Designing a minibinder for a Vibrio 2H phosphoesterase domain

A surface that mixes oily and charged groups asks two things of a binder: it must cover the hydrocarbon while leaving buried polar atoms with partners to replace water. This site, on the Swiss Army Knife 2H phosphoesterase domain-containing protein of the Vibrio harveyi group, set a helical patch of proline and leucines beside loops bearing lysine, aspartate and histidine.

Target sequence: MQTELLKDKLGNEYLAVIVPECLIRETLNSFYAHVGESEFSQMTQRQQIRDRGHYHLTALISPEFHLLKEEQQSSLVNQAVDLQILGLGRVIKDEQRCYYAVASSAAIAHLRESLGLPVKDLHITLGFTQYDIHGVDKGITTLIKGVSNA

Starting binder, 68 residues: SERRWKKKDILRILENGLGGVEDKEYVKEVIEKAEEVMKERGEEDVDETEWTQEEVMEIFKQVFSEVQ

Backbone model:
């Protein structure tokens, strides 16, 4: 897997990794088992519509990426990354629920550190009730108990 | 670094870069926190303070840490 530029719905670029479904299949199965068929189908459909049929992991959000010099931006694209899937995570805010695969990456952690950026909770959004939840921890502390932990 | 950033440019980057986020209250909190942080770190005239790329990264680090 390697880094690439993705665009949000307004066309703003950010640095991400497209994640093949096979890497997160076990976590998707855990999600299905946890919420049941009806909610799984609805929540994953909403995620797939938002993400245009892809799973992705954000390495740099758009403000972080656009602060960089053009040569820095170019040097960060097409970089090989390792991902480790730690298990199924969940956050709940204001009656909304968001489910994701919690991930880690030494390559992304090093990349962020070299830019002076804080450690980022790496995750792959799998589904949500109506919309994604931002501004909350999505790291190992949010793993659902009884799901694979690394 | 070659470029210096002013408050107006930093806020534009944040507003544009978070424009796709549906949680508009979160975006508002980020912008308000960024203004507070720049006022704390900036010179007497915050509108004319110039920051390096490294300094803006520290501002972002503080902003996103304190909102989350």
């Amino acid at each position: 897997m390697q880094t690439e530029l993705l665009k949000d719905k307004l066309g703003n670029e950010y640095l991400a990794v497209i994640v093949p479904e096979c890497l997160i299949r076990e976590t998707l199965n855990s999600f299905y088992a946890h919420v049941g068929e009806s909610e799984f189908s609805q929540m994953t459909q909403r995620q797939q519509i938002r993400d245009r049929g892809h799973y992705h992991l954000t390495a740099l959000i758009s403000p972080e990426f656009h602060l960089l010099k053009e040569e820095q931006q170019s040097s960060l694209v097409n970089q090989a990354v390792d991902l480790q899937i730690l298990g199924l995570g969940r956050v709940i805010k204001d009656e909304q629920r968001c489910y994701y695969a919690v991930a880690s990456s030494a390559a992304i952690a090093h990349l962020r550190e070299s830019l002076g950026l804080p450690v980022k909770d790496l995750h792959i959004t799998l589904g949500f009730t109506q919309y994604d939840i931002h501004g909350v921890d999505k790291g190992i502390t949010t793993l659902i108990k009884g799901v694979s932990n690394a | 670094s070659e470029r210096r950033w002013k408050k107006k440019d930093i806020l534009r980057i944040l507003e544009n870069g978070l424009g796709g986020v549906e949680d508009k209250e979160y975006v508002k909190e980020v912008i308000e926190k960024a203004e507070e942080v720049m006022k704390e770190r900036g010179e007497e005239d915050v509108d004319e303070t110039e920051w390096t790329q490294e300094e803006v990264m520290e501002i972002f680090k503080q902003v996103f840490s304190e909102v989350q």

All structures and outcomes here were computed by a model, and no binding was tested experimentally.

The starting binder had three helices. The first and third met the target around P63 and L67, while the second and the loop before it faced the target's K9, K93 and H134. A script chose the replacements. Each candidate was built from and compared with the template, meaning the best design up to that point.

1. I13→F changed a residue in the binder's first helix that rested on the target's P63. The modelled interface deteriorated sharply. The ring reached the target's H66 and L67 as well, and binder D23 gained contacts, but binder Q53 lost its hydrogen bond to the target's Q72 and binder M57 left the target's L117. The extra bulk probably unseated the third helix.

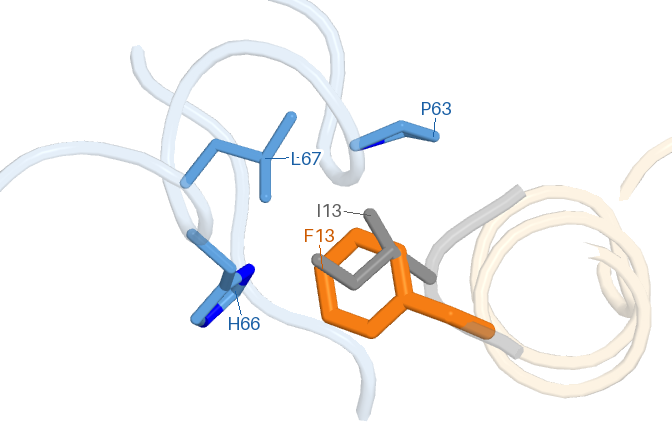
I13→F beside the target's P63, H66 and L67, with the old side chain in gray, the new one in orange and target residues in blue. These views use one predicted model apiece and draw its polar contacts as dashes; the text counts only contacts that most of the models share.

2. Q68→M altered the binder's last residue, which only grazed the target's G135 and V136. The modelled interface was essentially unchanged, and the template stayed. Methionine lay more fully against both and reached the target's D137, but covering this polar stretch with a greasy chain apparently earned little.

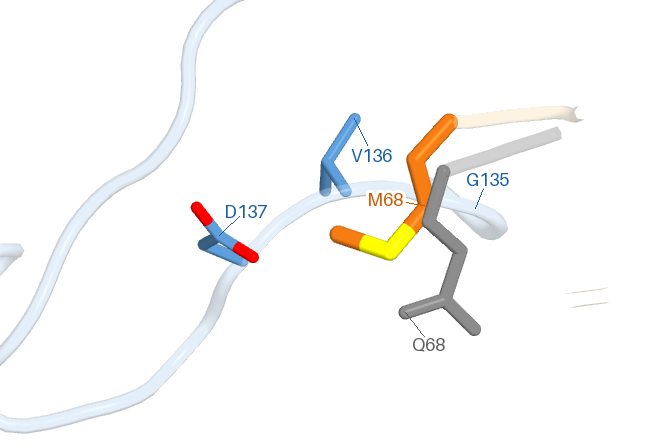
Q68→M near the target's G135, V136 and D137.

3. W5→Q/L14→W replaced a binder loop tryptophan touching the target's L67 and a first-helix leucine touching its P63. A severe deterioration followed in the modelled interface. The binder could no longer be placed reliably. Lost hydrophobic cover, crowding at the proline, or both could have been responsible.

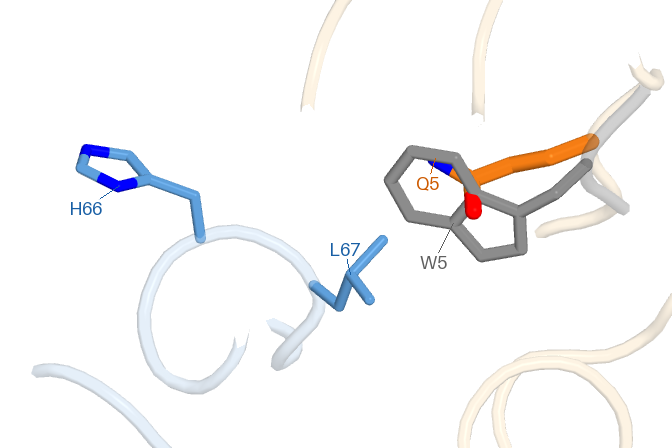
W5→Q with the target's H66 and L67.

4. E22→L removed a binder loop glutamate that formed a salt bridge with the target's K9 and leaned on its Y131. The modelled interface deteriorated. Leucine settled against the target's H134 instead, and binder Y26 lost touch with that histidine. Giving up the charge pair was a likely cost.

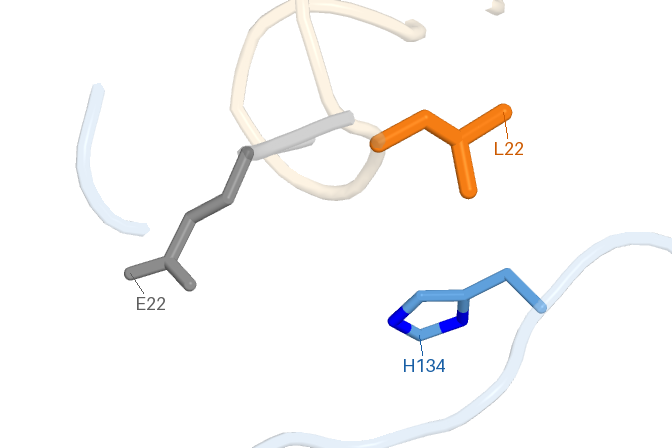
E22→L by the target's H134, with the old binder laid onto the new pose.

5. E35→K reversed a charge in the binder's second helix, at a position with no lasting hold on the target. The modelled interface improved, and this candidate became the template. The lysine also stayed clear of the target, but binder Q68 gained a hydrogen bond to the target's D137. The contacts did not explain the link, though a shift in the acidic binder's charge balance may have helped.

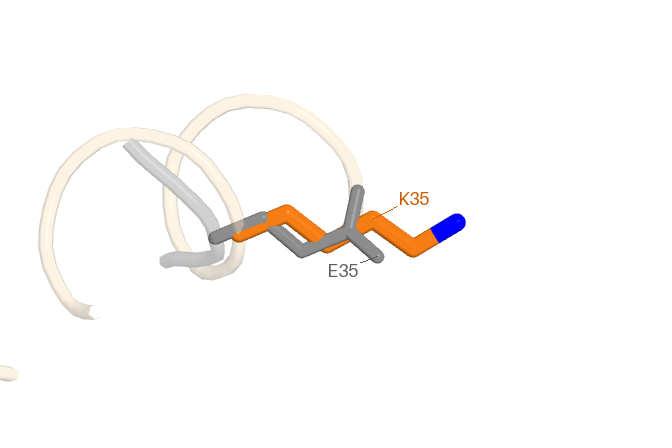
E35→K, with no target residue close enough to be drawn.

6. F64→M exchanged a ring in the binder's third helix, seated on the target's I61, for a flexible chain. The result was a much poorer modelled interface. Methionine kept no consistent contact with the target, suggesting that this spot needed the breadth and rigidity of the ring as well as its hydrophobicity.

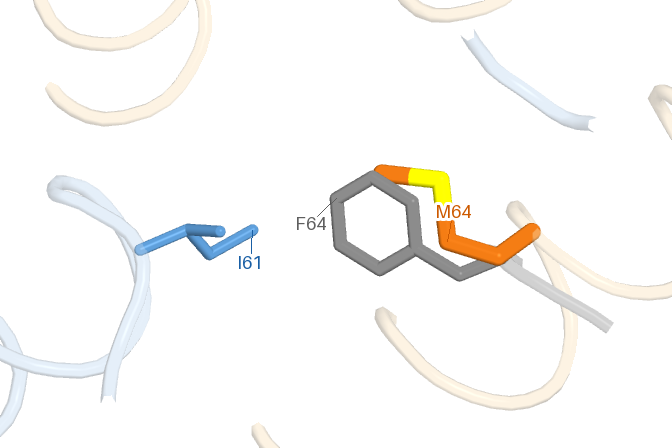
F64→M next to the target's I61.

7. I13→E/Q68→H changed the binder isoleucine on the target's P63 and the glutamine now bonded to its D137. The modelled interface deteriorated badly. Glutamate merely brushed the target's P63 and H66, and histidine skimmed G135 through D137 without the hydrogen bond. A charge seemed ill suited to covering proline, but the two effects could not be separated.

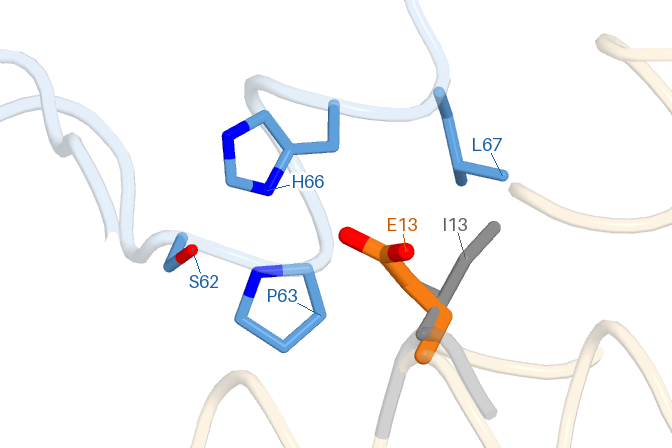
I13→E among the target's S62, P63, H66 and L67.

8. E22→K/Y26→N replaced the binder's acidic partner for the target's K9, along with a second-helix tyrosine lying on the target's H134 and G135. The modelled interface fell apart, a large deterioration. The model found no dependable placement for the binder. Repulsion between lysines and the loss of a broad ring were both plausible causes.

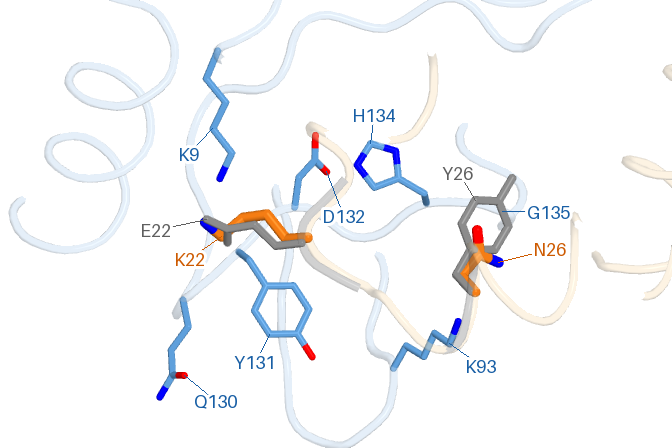
E22→K/Y26→N laid onto the earlier design's pose, near the target's K9, K93, Y131, H134 and G135.

9. Q68→N shortened the binder's terminal side chain, the one hydrogen-bonded to the target's D137, by one carbon. This made the modelled interface deteriorate. Asparagine retained only a faint contact with the target's G135. It offered the same amide, but presumably could not reach the aspartate.

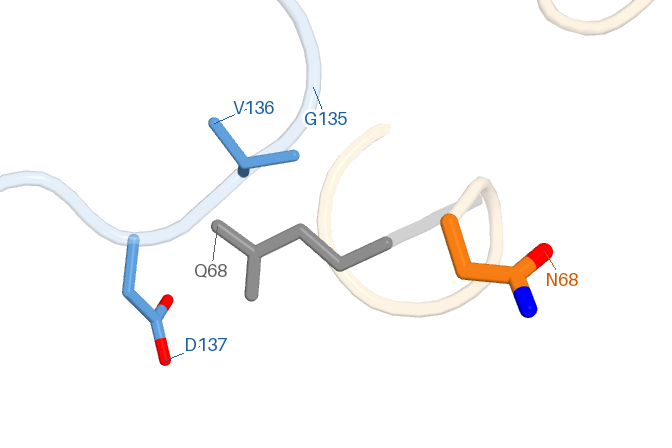
Q68→N facing the target's G135, V136 and D137.

10. Y26→H put a smaller, more polar ring where the binder's tyrosine covered the target's H134 and G135. The deterioration of the modelled interface was steep. Histidine touched the same residues, although binder Q68 lost its bond to the target's D137. Tyrosine's larger face may have supported this region better, but the contacts hardly accounted for so big a drop.

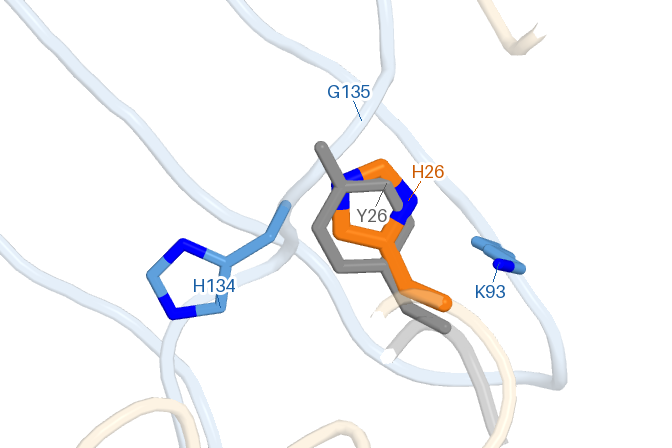
Y26→H with the target's K93, H134 and G135.

11. V21→D/Q68→N made a binder loop valine on the target's H134 acidic, and again shortened the glutamine bonded to its D137. The modelled interface deteriorated heavily. Aspartate still met the histidine, while asparagine only skirted the target's G135 and V136. Since Q68→N alone had cost less, partly burying a charge at binder position 21 probably added to the damage.

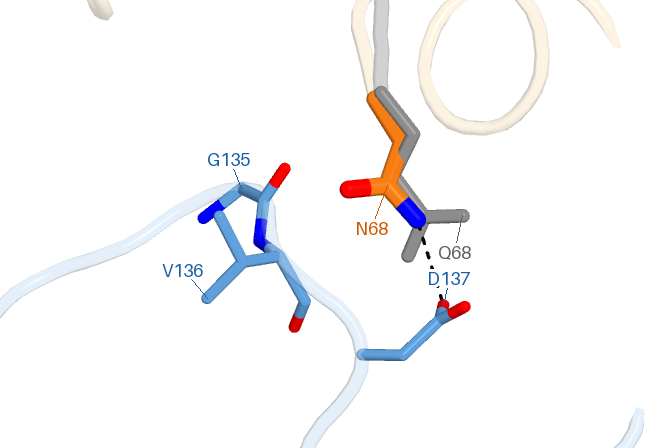
Q68→N, made alongside V21→D, near the target's G135, V136 and D137.

12. W5→F/D23→E shrank the binder ring on the target's L67 and lengthened the loop acid paired with its K93. The modelled interface improved, so both replacements entered the template. Phenylalanine still covered the leucine. Glutamate kept the salt bridge, leaned on the target's Y131 and hydrogen-bonded to the backbone of its H134. Longer reach was a plausible benefit, though neither replacement was tried alone.

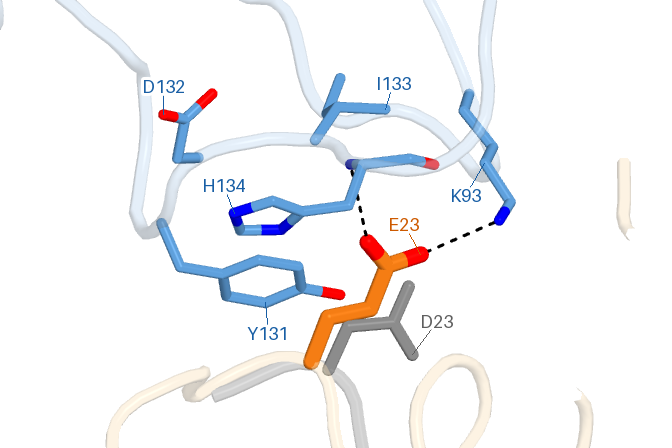
D23→E beside the target's K93, Y131 and H134.

13. Y26→K substituted a flexible, positive chain for the binder ring on the target's H134 and G135. The modelled interface came out far worse. The lysine sat close to the target's K93, binder E23 lost its hold on K93 and Y131, and binder V21 left H134. Repulsion likely compounded the loss of the tyrosine's flat surface.

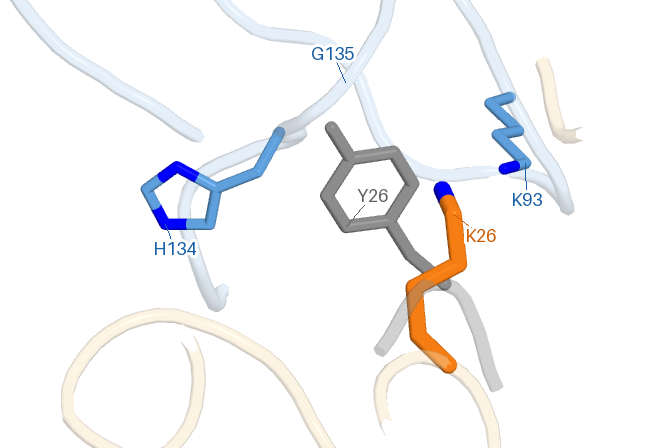
Y26→K near the target's K93, H134 and G135.

14. V56→W greatly enlarged a residue in the binder's third helix that touched the target's L67. The modelled interface suffered a major deterioration. Tryptophan kept that contact, and binder F60 and Q68 gained others, but binder Q53 came off L67 and binder L18 came off the target's P63. The indole probably wedged apart surfaces that valine had allowed to meet.

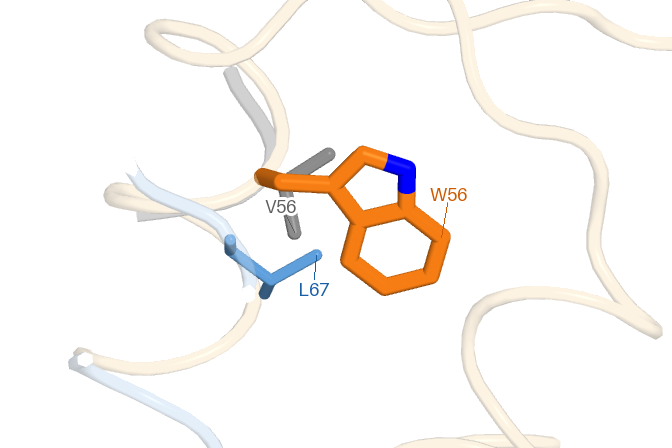
V56→W against the target's L67.

15. N16→T/G20→A changed a first-helix binder residue whose backbone hydrogen-bonded to the target's N12, and a loop glycine lightly touching the target's D8, K9, L10 and N12. An improvement in the modelled interface made this the next template. Threonine preserved the backbone bond, and alanine nestled against D8, K9 and L10. Its methyl group may have filled a gap or stiffened the loop, but the gain belonged to the pair.

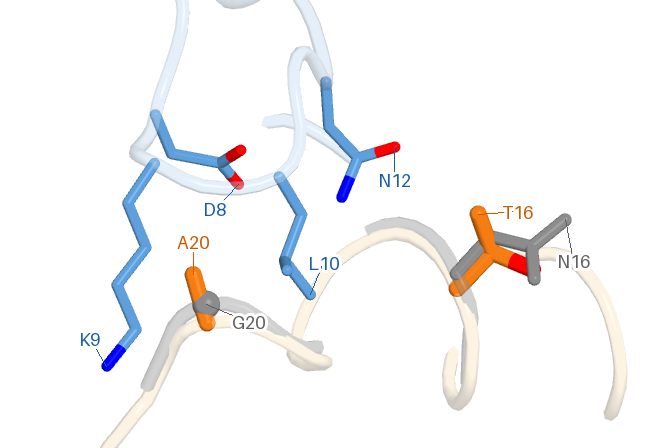
N16→T/G20→A with the target's D8, K9, L10 and N12.

16. E66→F/Q68→N combined a change at a third-helix glutamate, which had no regular target partner, with shortening of the binder glutamine bonded to the target's D137. The modelled interface held about level, and neither replacement was kept. Phenylalanine found no partner either, asparagine again lost the bond, and binder F60 picked up the target's E64. Something may have offset the earlier cost of Q68→N, but the contacts left it unclear.

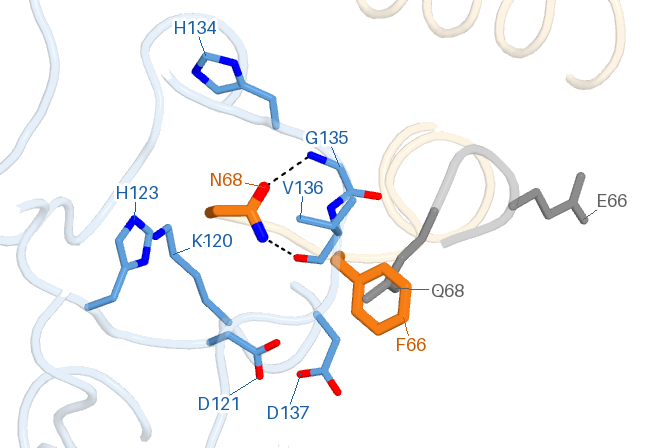
E66→F/Q68→N near the target's H134, G135, V136 and D137, with the old binder laid onto the new pose.

17. M57→I placed a branched side chain in the binder's third helix, where methionine had spanned the target's L67, L68 and L117. The modelled interface improved, and the template took on the replacement. Isoleucine touched only L117, while binder R4 gained a hydrogen bond to the backbone of the target's L67. The more compact residue perhaps let its surroundings settle closer.

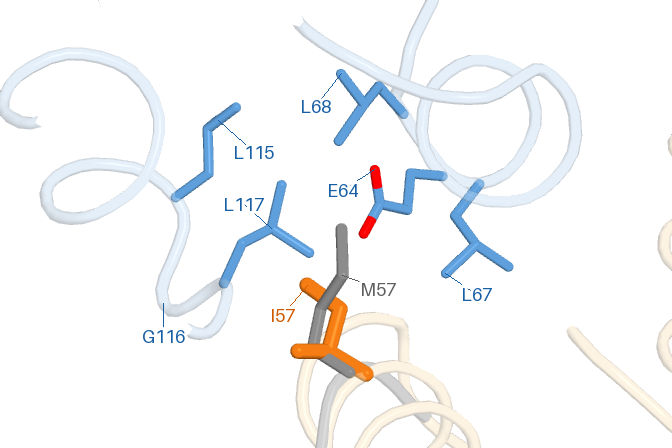
M57→I among the target's L67, L68 and L117.

18. L18→I moved the branch point of a first-helix binder side chain resting on the target's P63. The modelled interface deteriorated greatly. Isoleucine still touched the proline, but binder A20 and E22 both let go of the target's K9, and binder R4 lost its backbone bond. Branching next to the main chain may have distorted the end of the helix and the loop after it.

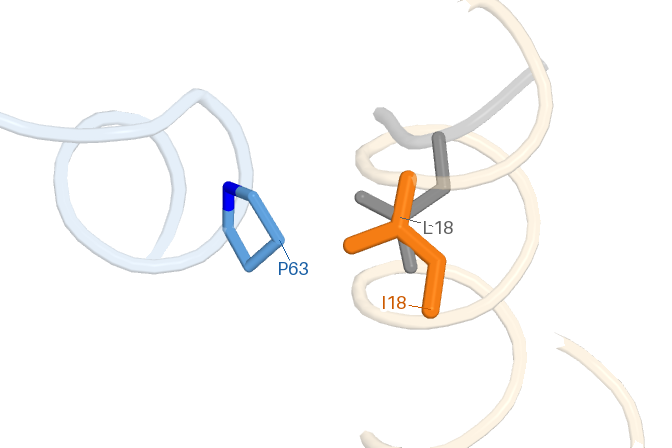
L18→I at the target's P63.

19. F60→Y added a hydroxyl to the third-helix binder ring lying across the target's P63 and L67. The modelled interface deteriorated. Tyrosine kept those contacts and hydrogen-bonded to the backbone of P63, and new bonds formed at the target's H134 and G116. However, binder A20 and E22 left the target's K9, and E22 also left its Y131. Accommodating the hydroxyl seemed to shift the binder at the expense of that loop.

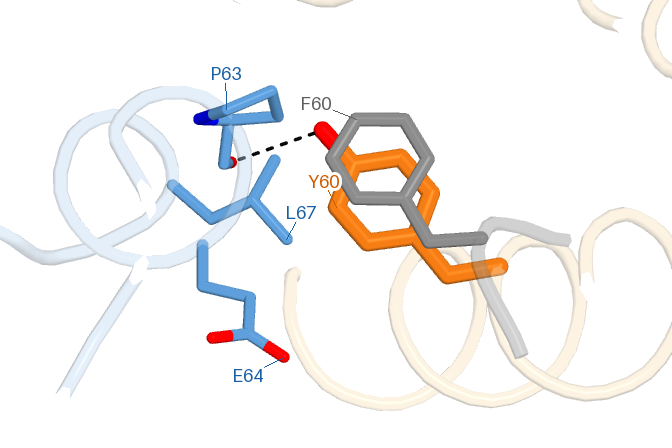
F60→Y with the target's P63, E64 and L67.

The best design overall was candidate 17, carrying W5→F/N16→T/G20→A/D23→E/E35→K/M57→I. Its modelled interface was confidently predicted and greatly improved over the start.

Final binder: SERRFKKKDILRILETGLGAVEEKEYVKEVIEKAKEVMKERGEEDVDETEWTQEEVIEIFKQVFSEVQ

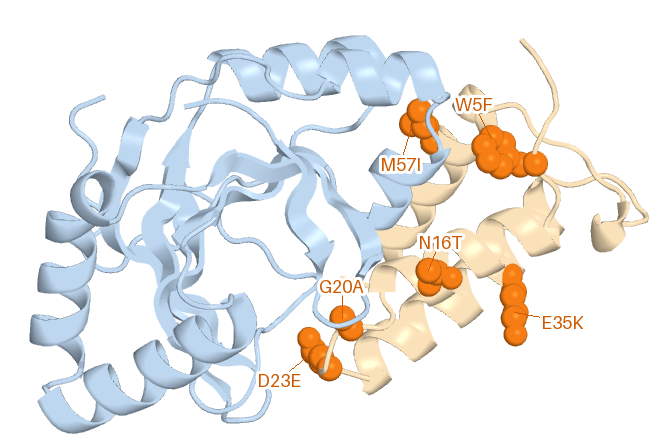
The final complex, with the target in pale blue, the binder in pale orange and side chains that differ from the start as orange spheres.

The predictions favored a closely fitted hydrophobic surface over the target's helical patch. Binder I13, L14 and L18 gathered around the target's P63, binder F5 and V56 covered its L67, and binder F60 bridged the two. Compact I57 suited the target's L117, and aromatic F64 suited its I61.

At the target's loops, the predictions favored binder glutamates at 22 and 23 for the target's K9 and K93, with V21 and the full ring of Y26 against its H134. Binder A20, introduced with T16, fitted beside the target's K9, and Q68 was long enough to reach its D137, though that bond appeared less critical.

The changes to avoid, by these predictions, were extra bulk at binder positions 13 and 56, branching near the backbone at 18, a hydroxyl at 60, loss of the ring at 64, and a smaller ring or positive charge at 26. New contacts were a poor bargain when they came with the loss of the pairing to the target's K9.